The target is a bacterial Nif11 domain-containing protein, or possibly one domain of it: MFMSKASVIDFFRACHSDTKLLEKFEQKNLPEVIFHAKSLGYSFNGEELAEVIGGMETQIITERMGEAIGANSSLWRKMWGKSRLHYVVEELFQAFSEAELKQFLN

The starting design is a 78-residue minibinder: DKKLLKKAKKIAKKLKKKGVDRKLGYELFRLLKKYGEKVQNLPVLVAAYMLLNIIKKTKSKKIWAKAVDVIEKVLKEQ

The predicted pose of the binder on its target:
Amino acid sequence: MFMSKASVIDFFRACHSDTKLLEKFEQKNLPEVIFHAKSLGYSFNGEELAEVIGGMETQIITERMGEAIGANSSLWRKMWGKSRLHYVVEELFQAFSEAELKQFLN
Amino acid sequence: DKKLLKKAKKIAKKLKKKGVDRKLGYELFRLLKKYGEKVQNLPVLVAAYMLLNIIKKTKSKKIWAKAVDVIEKVLKEQ
């Protein structure tokens, strides 16, 4: 069974476990990420990518930082430039267990 | 593109003044999504879906204000 959002999570997992793969994608714009990820077997579009990332961002701010607001949150980090994908994979994605990641597939 | 961006900025300002307003929130989401898709901009698309989720999950003025702050910064970079 395939879910396009599931491919986003699979892609993040691959980037998390393979630093060289992550580095190859850090400089790419949105169309380039979609194109090259598909070539590697990760099929998703910009909406699906944004839905997963947006869901993870929201979960952090509402469930993990809602009571202790004032610490750095992912919403204050710059998401542009060379470190955007690195932030998504190494800080945002890795903050969730495999069980928790299932909530972003809906 | 220019008109969508200006309208999104205007709605974001109104929402900032209101604090929590689901009607304005959904309108801003639709404008961000439309603009982000048209210009293929990931930060705008992420901001749109972050906002959509916040609208559905909480009425906290503090969290809504932070979301609007992020949105205004993203739009200013456009």
């Amino acid at each position: 069974m395939f879910m396009s959002k599931a491919s986003v999570i699979d892609f993040f997992r691959a980037c998390h476990s393979d630093t060289k793969l992550l580095e190859k994608f850090e400089q790419k714009n949105l169309p380039e990420v979609i194109f090259h990820a598909k070539s590697l077997g990760y099929s998703f579009n910009g909406e699906e990518l944004a839905e997963v990332i947006g869901g993870m961002e929201t979960q952090i701010i509402t469930e993990r930082m809602g009571e202790a607001i004032g610490a750095n949150s992912s919403l204050w980090r710059k998401m542009w430039g060379k470190s955007r994908l690195h932030y998504v994979v190494e800080e945002l994605f890795q903050a969730f267990s495999e069980a928790e990641l299932k909530q972003f597939l809906n | 593109d220019k008109k969508l961006l200006k309208k999104a900025k205007k709605i974001a300002k109104k929402l900032k003044k209101k604090g929590v307003d689901r009607k304005l929130g959904y309108e801003l989401f639709r404008l961000l999504k439309k603009y982000g898709e048209k210009v293929q901009n990931l930060p705008v698309l992420v901001a749109a879906y972050m906002l959509l989720n916040i609208i559905k999950k909480t009425k906290s003025k503090k969290i809504w204000a932070k979301a609007v702050d992020v949105i205004e910064k993203v739009l200013k970079e456009q």

The site is largely helical. It combines hydrophobic target residues (L30, L49, A50, I53, I61, W76, M79, W80) with charged and polar ones (E47, E51, T58, E63), and the binder meets it mainly through helices 3 and 4. All structures and binding effects described here come from calculation, not experiment. Mutations always refer to the binder, and each mutant is compared with the reference, the best design so far, which begins as the starting sequence.

The first mutant combines M50Y and N53Q in helix 3. M50 makes a backbone hydrogen bond with target T58, and N53 rests against that same threonine. Predicted affinity decreases sharply. The tyrosine contacts target T58 and I61 and the glutamine stays on T58, but the hydrogen bond disappears, as does a salt bridge from binder K57 to target E63. The larger side chains may disturb how the helix sits.

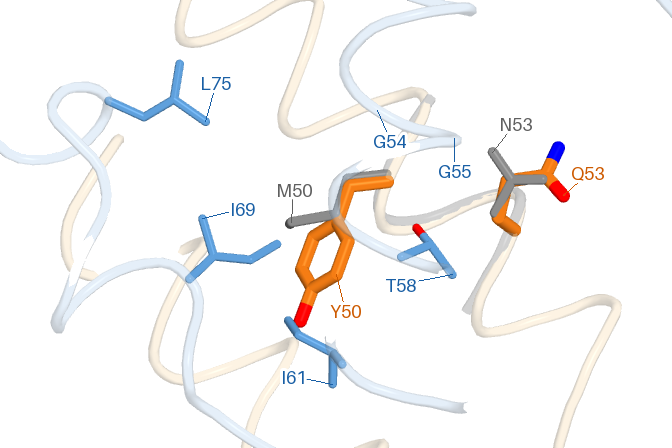
M50Y and N53Q near target T58 and I61, with old side chains in gray, new ones in orange and target residues in blue. Only one of the repeated predictions is pictured each time, with dashes for its possible hydrogen bonds; the text counts only contacts that most of the models share.

P43Y replaces a proline lying against target W80, while K62M changes a lysine with no lasting contact. Computed binding is essentially unchanged, and the reference stays. The tyrosine meets target R84 and the methionine reaches target E67 and I69, perhaps offsetting the loss of binder K57's salt bridge.

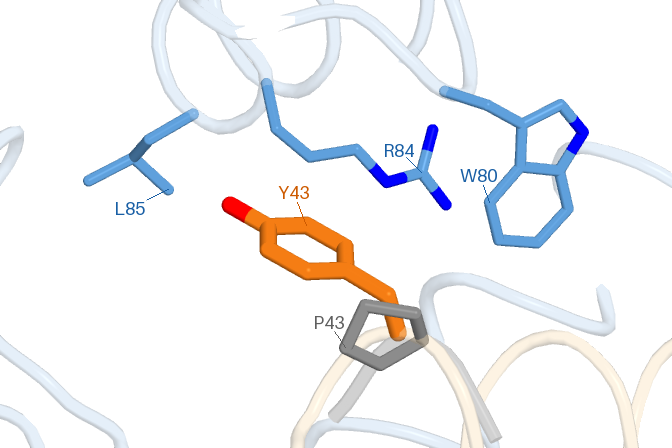
P43Y beside target W80, R84 and L85.

The conservative pair L45I and E77D alters a leucine that grazes target L30, G46 and A50 and a glutamate with no regular partner. This mutant scores below the reference. The isoleucine settles against target A50 and the aspartate brushes target W76, small changes that do not explain the decline.

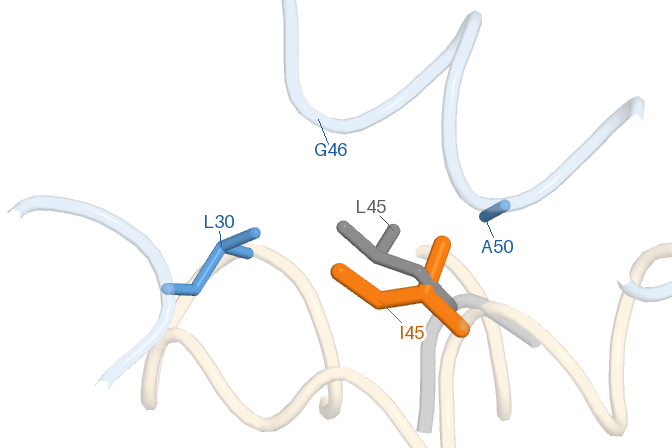
L45I with target L30, G46 and A50.

Y49R is tested with I54Q. Y49 hydrogen-bonds to target E47 and lies across E47, A50 and E51, whereas I54 only skims target T58. The pair is predicted to destabilize the complex greatly. The arginine forms salt bridges with both glutamates, the glutamine makes little contact, and binder M50 loses its hydrogen bond. Salt bridges near solvent may not repay the loss of an aromatic ring, though I54Q could share the cost.

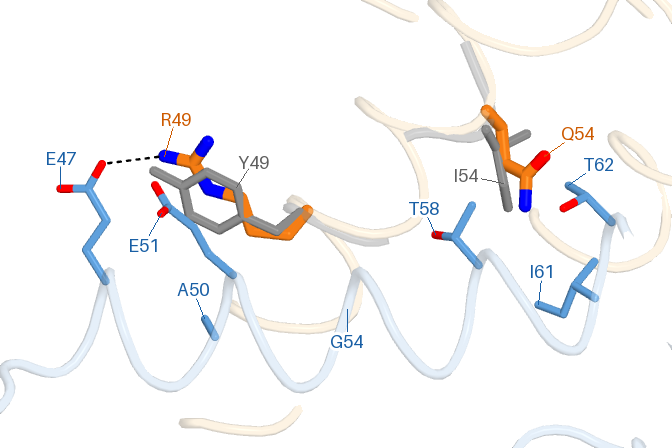
Y49R and I54Q near target E47, E51 and T58.

Next come L42V, K62W and V70F. Only L42 has stable contacts, nestling among target L30, L49 and A50. Computed binding goes down steeply. The valine retains just L30, the tryptophan hardly engages, and the phenylalanine meets target W76. A plausible cause is that valine is too short to fill the hydrophobic patch.

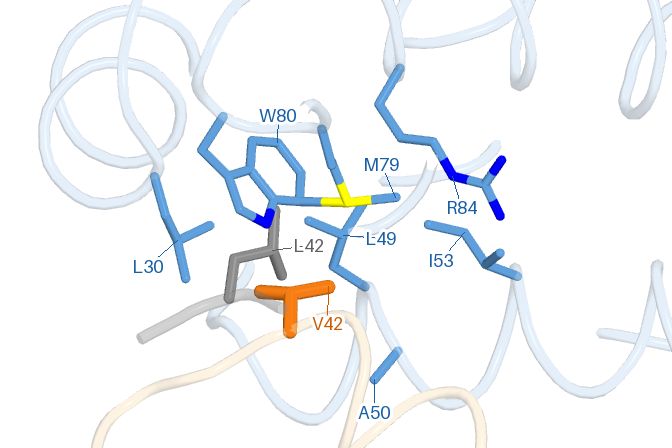
L42V among target L30, L49, A50 and I53.

Another mutant carries E37N, I54H and D69F. E37 sits near the like charge of target E47, I54 lightly touches target T58, and D69 has no listed partner. It scores about level with the reference and is not kept. The asparagine hydrogen-bonds to target E47, the histidine bonds to target T58 and leans on I61, and the phenylalanine grazes target W76. These attractive-looking contacts bring no net predicted gain, perhaps because polar groups must give up water to form them.

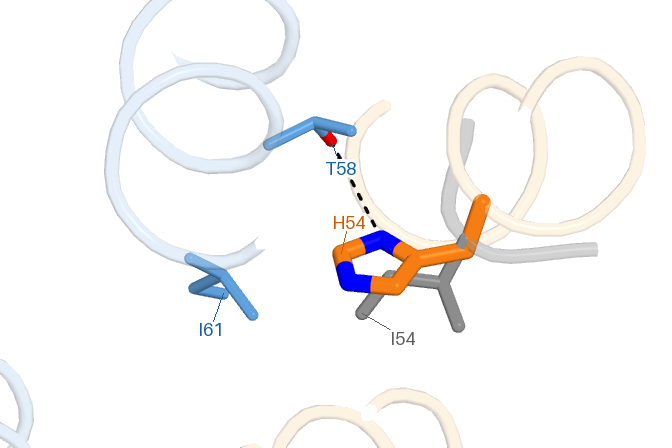
I54H next to target T58 and I61.

L42A, K57Y and K62L change the leucine in the hydrophobic patch, the lysine bonded to target Q59 and E63, and the unengaged K62. The mutant is expected to be a much weaker binder. Alanine keeps only target L30 and the tyrosine finds no partner, although the new leucine reaches target E67, A68 and I69. Lost packing and lost polar bonds probably both contribute.

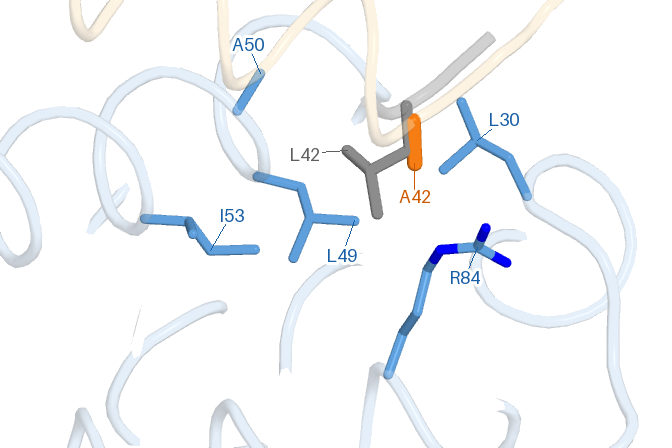
L42A facing target L30, L49 and A50.

V46S replaces a valine touching target A50, I53 and M79, and K66F replaces a helix 4 lysine resting on target I61. Predicted affinity increases, and both mutations enter the reference. The serine stays against target A50 and I53 and hydrogen-bonds to R84. The phenylalanine fits among target I61, I69, G70, L75 and W76, while binder L42, M50 and I54 gain packing. Burying an aromatic ring in this largely nonpolar pocket is a likely benefit, but the two mutations are not tested separately.

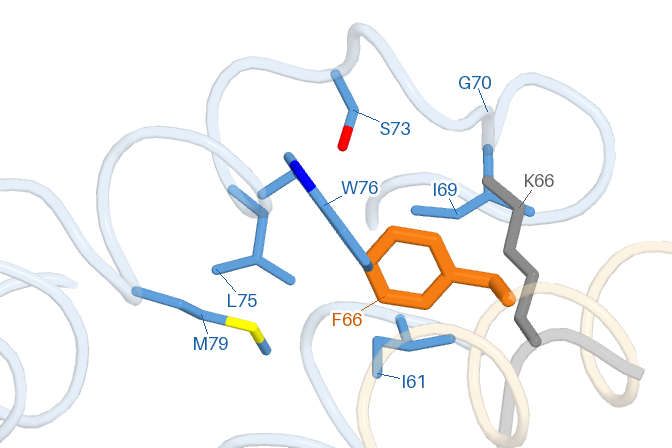
K66F among target I61, I69, L75 and W76.

On this background, K33R changes a lysine at the edge of target E47, and M50I changes the methionine that now lies along target E57 and I61 while bonding to T58. Computed binding goes down. The arginine gains a salt bridge to target E47, but the isoleucine touches only target G54 and E57, and binder I54 loses its packing. As with M50Y, the backbone hydrogen bond vanishes, suggesting that flexible, unbranched methionine fits this spot better.

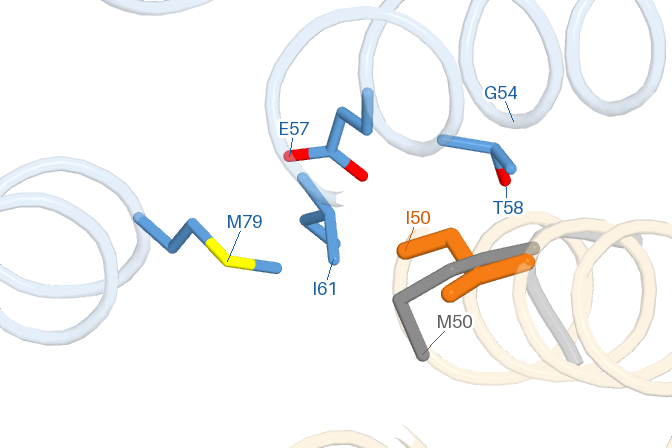
M50I near target G54, E57, T58 and I61.

L42T, K57V and F66L together alter the contacts with the target's L30 patch, its Q59 and E63, and its I61 pocket. The mutant scores far below the reference. No reliable bound arrangement emerges, so new contacts cannot be assigned. Shrinking several anchors at once may leave too little to position the binder.

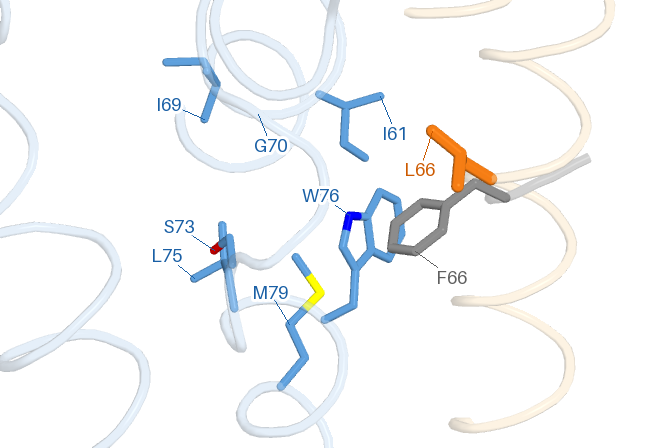
F66L with target I61, I69, L75 and W76.

S60K, F66S and K73W replace a loop serine hydrogen-bonded to target E67, the pocket phenylalanine, and a lysine lying across target W76 and W80. The combination is predicted to destabilize the complex. The new lysine has no steady partner, the serine merely brushes target I69 and G70, and the tryptophan keeps only W80. Emptying the pocket is a likely cost, though not the only one.

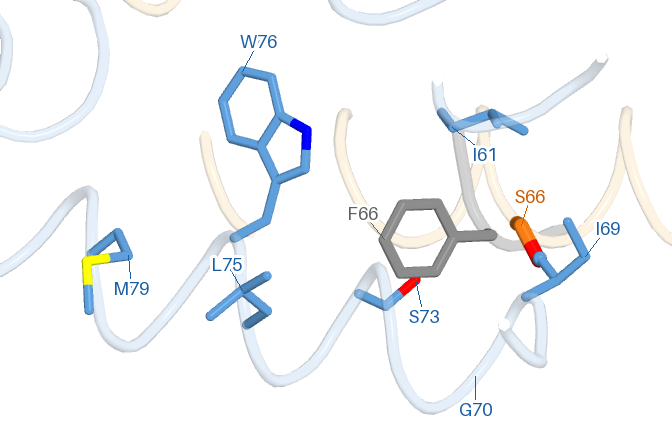
F66S facing target I61, I69, G70 and W76.

Y49T and I63N change the tyrosine bonded to target E47 and an isoleucine against target I61, T62 and G66. Predicted affinity decreases. Threonine touches target A50, E51 and G54 but no longer reaches E47. The asparagine hydrogen-bonds to the backbone of target I61, which apparently does not make up for the smaller nonpolar surface.

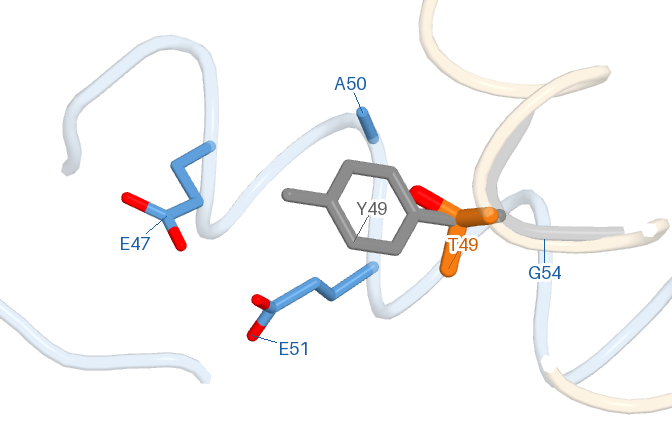
Y49T near target E47, A50, E51 and G54.

T58Q and K62Y affect peripheral residues: binder T58 skims target T62, and K62 now skims target E67 and I69. Computed binding goes down markedly. The glutamine rests on target T62 and the tyrosine finds no stable contact. Binder I54 loses its packing and K57 its bond to target Q59, so the mutations may act indirectly by shifting the interface.

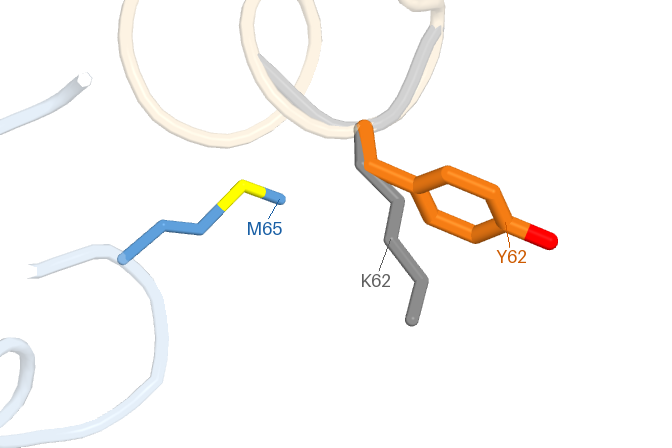
K62Y near target M65, with the old binder superimposed on the new pose.

A8V, N41Y and I71V also lie outside the core of the site. N41 just reaches target L30, and the others have no persistent contact. This mutant is expected to be a stronger binder and becomes the reference, with all three mutations retained. The tyrosine still only grazes target L30 and neither valine engages, so the contacts offer no explanation.

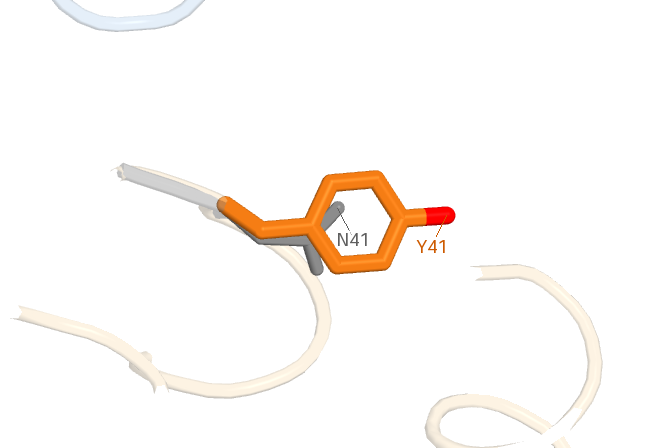
N41Y, with no target residue close enough to be drawn.

Q40N, L45F and S46K alter a glutamine against target P31, a leucine near target L30 and A50, and the serine on target A50 and I53. Predicted affinity decreases substantially. The asparagine keeps P31, the phenylalanine covers target G46, E47 and A50, and the lysine bonds to target E57 and the M79 backbone. Yet binder M50, K57 and F66 each lose contact, suggesting that the added bulk crowds the interface.

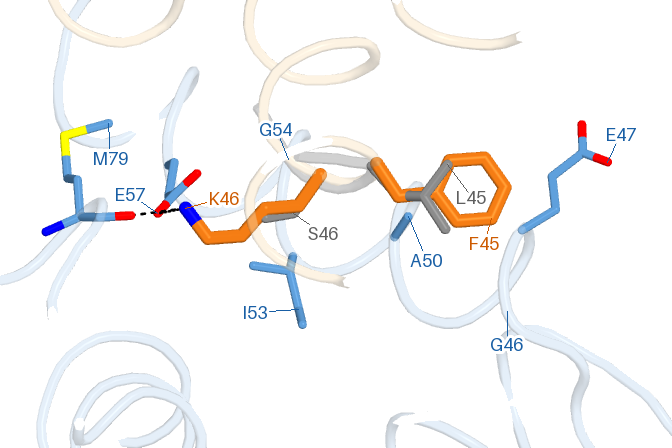
S46K and L45F near target A50, I53, E57 and M79.

Y49H and K73I replace the tyrosine on target E47 and the lysine on target W76 and W80. The mutant scores below the reference. Isoleucine preserves both tryptophan contacts, but histidine keeps only target A50 and E51, and binder F66 loses some packing. The shorter ring probably cannot reach target E47 as tyrosine does.

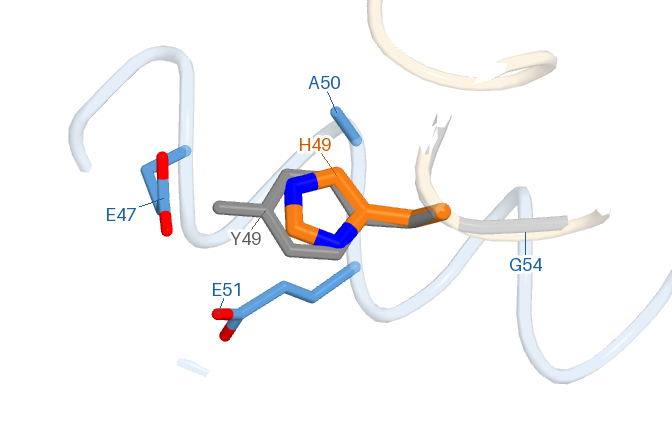
Y49H beside target E47, A50 and E51.

Y49K changes the same tyrosine, this time with V70Y, at a valine touching target W76, M79 and W80. Computed binding goes down. The lysine forms salt bridges with target E47 and E51. The new tyrosine hydrogen-bonds to target E57 and R84 but leaves M79 and W80. As with Y49R, charge pairing seems a poor exchange for the ring, although the second mutation again clouds the comparison.

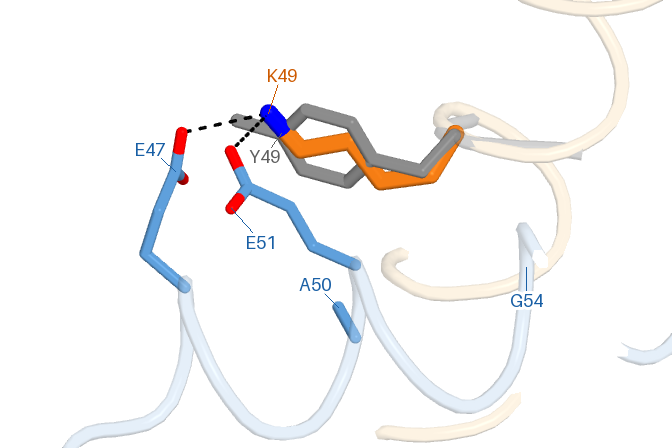
Y49K near target E47, A50 and E51.

The best design carries A8V, N41Y, V46S, K66F and I71V, and it scores far above the start, with a confidently modelled interface: DKKLLKKVKKIAKKLKKKGVDRKLGYELFRLLKKYGEKVQYLPVLSAAYMLLNIIKKTKSKKIWAFAVDVVEKVLKEQ

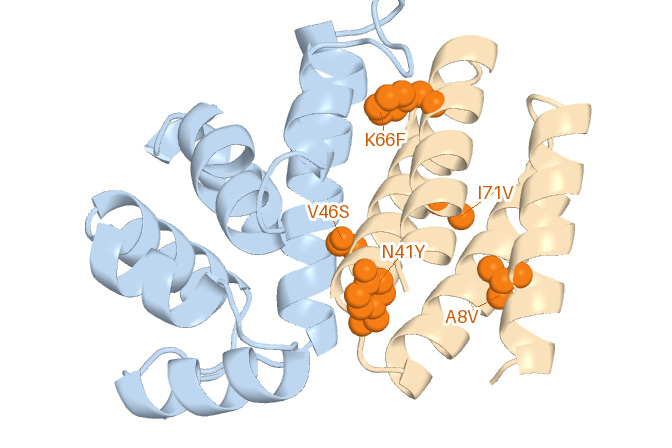
The whole final complex, with the target in pale blue, the binder in pale orange and mutated side chains as orange spheres.

For this target, the predictions favor hydrophobic anchors supported by well-placed polar bonds, although every mutant combines changes and individual preferences remain inferences. On binder helix 3, they favor leucine at 42 for the target's L30 patch, a small residue at 46, and methionine at 50 along target E57, T58 and I61. Tyrosine at 49 supplies both a broad surface and a bond to target E47, and lysine at 57 pairs with target Q59 and E63. On helix 4, they favor phenylalanine at 66 for the pocket between target I61 and W76, with V70 and K73 covering the target's tryptophans. They argue against shrinking the anchors at 42 and 66, crowding positions 45 and 46, or giving up close packing merely to add salt bridges to the target's glutamates.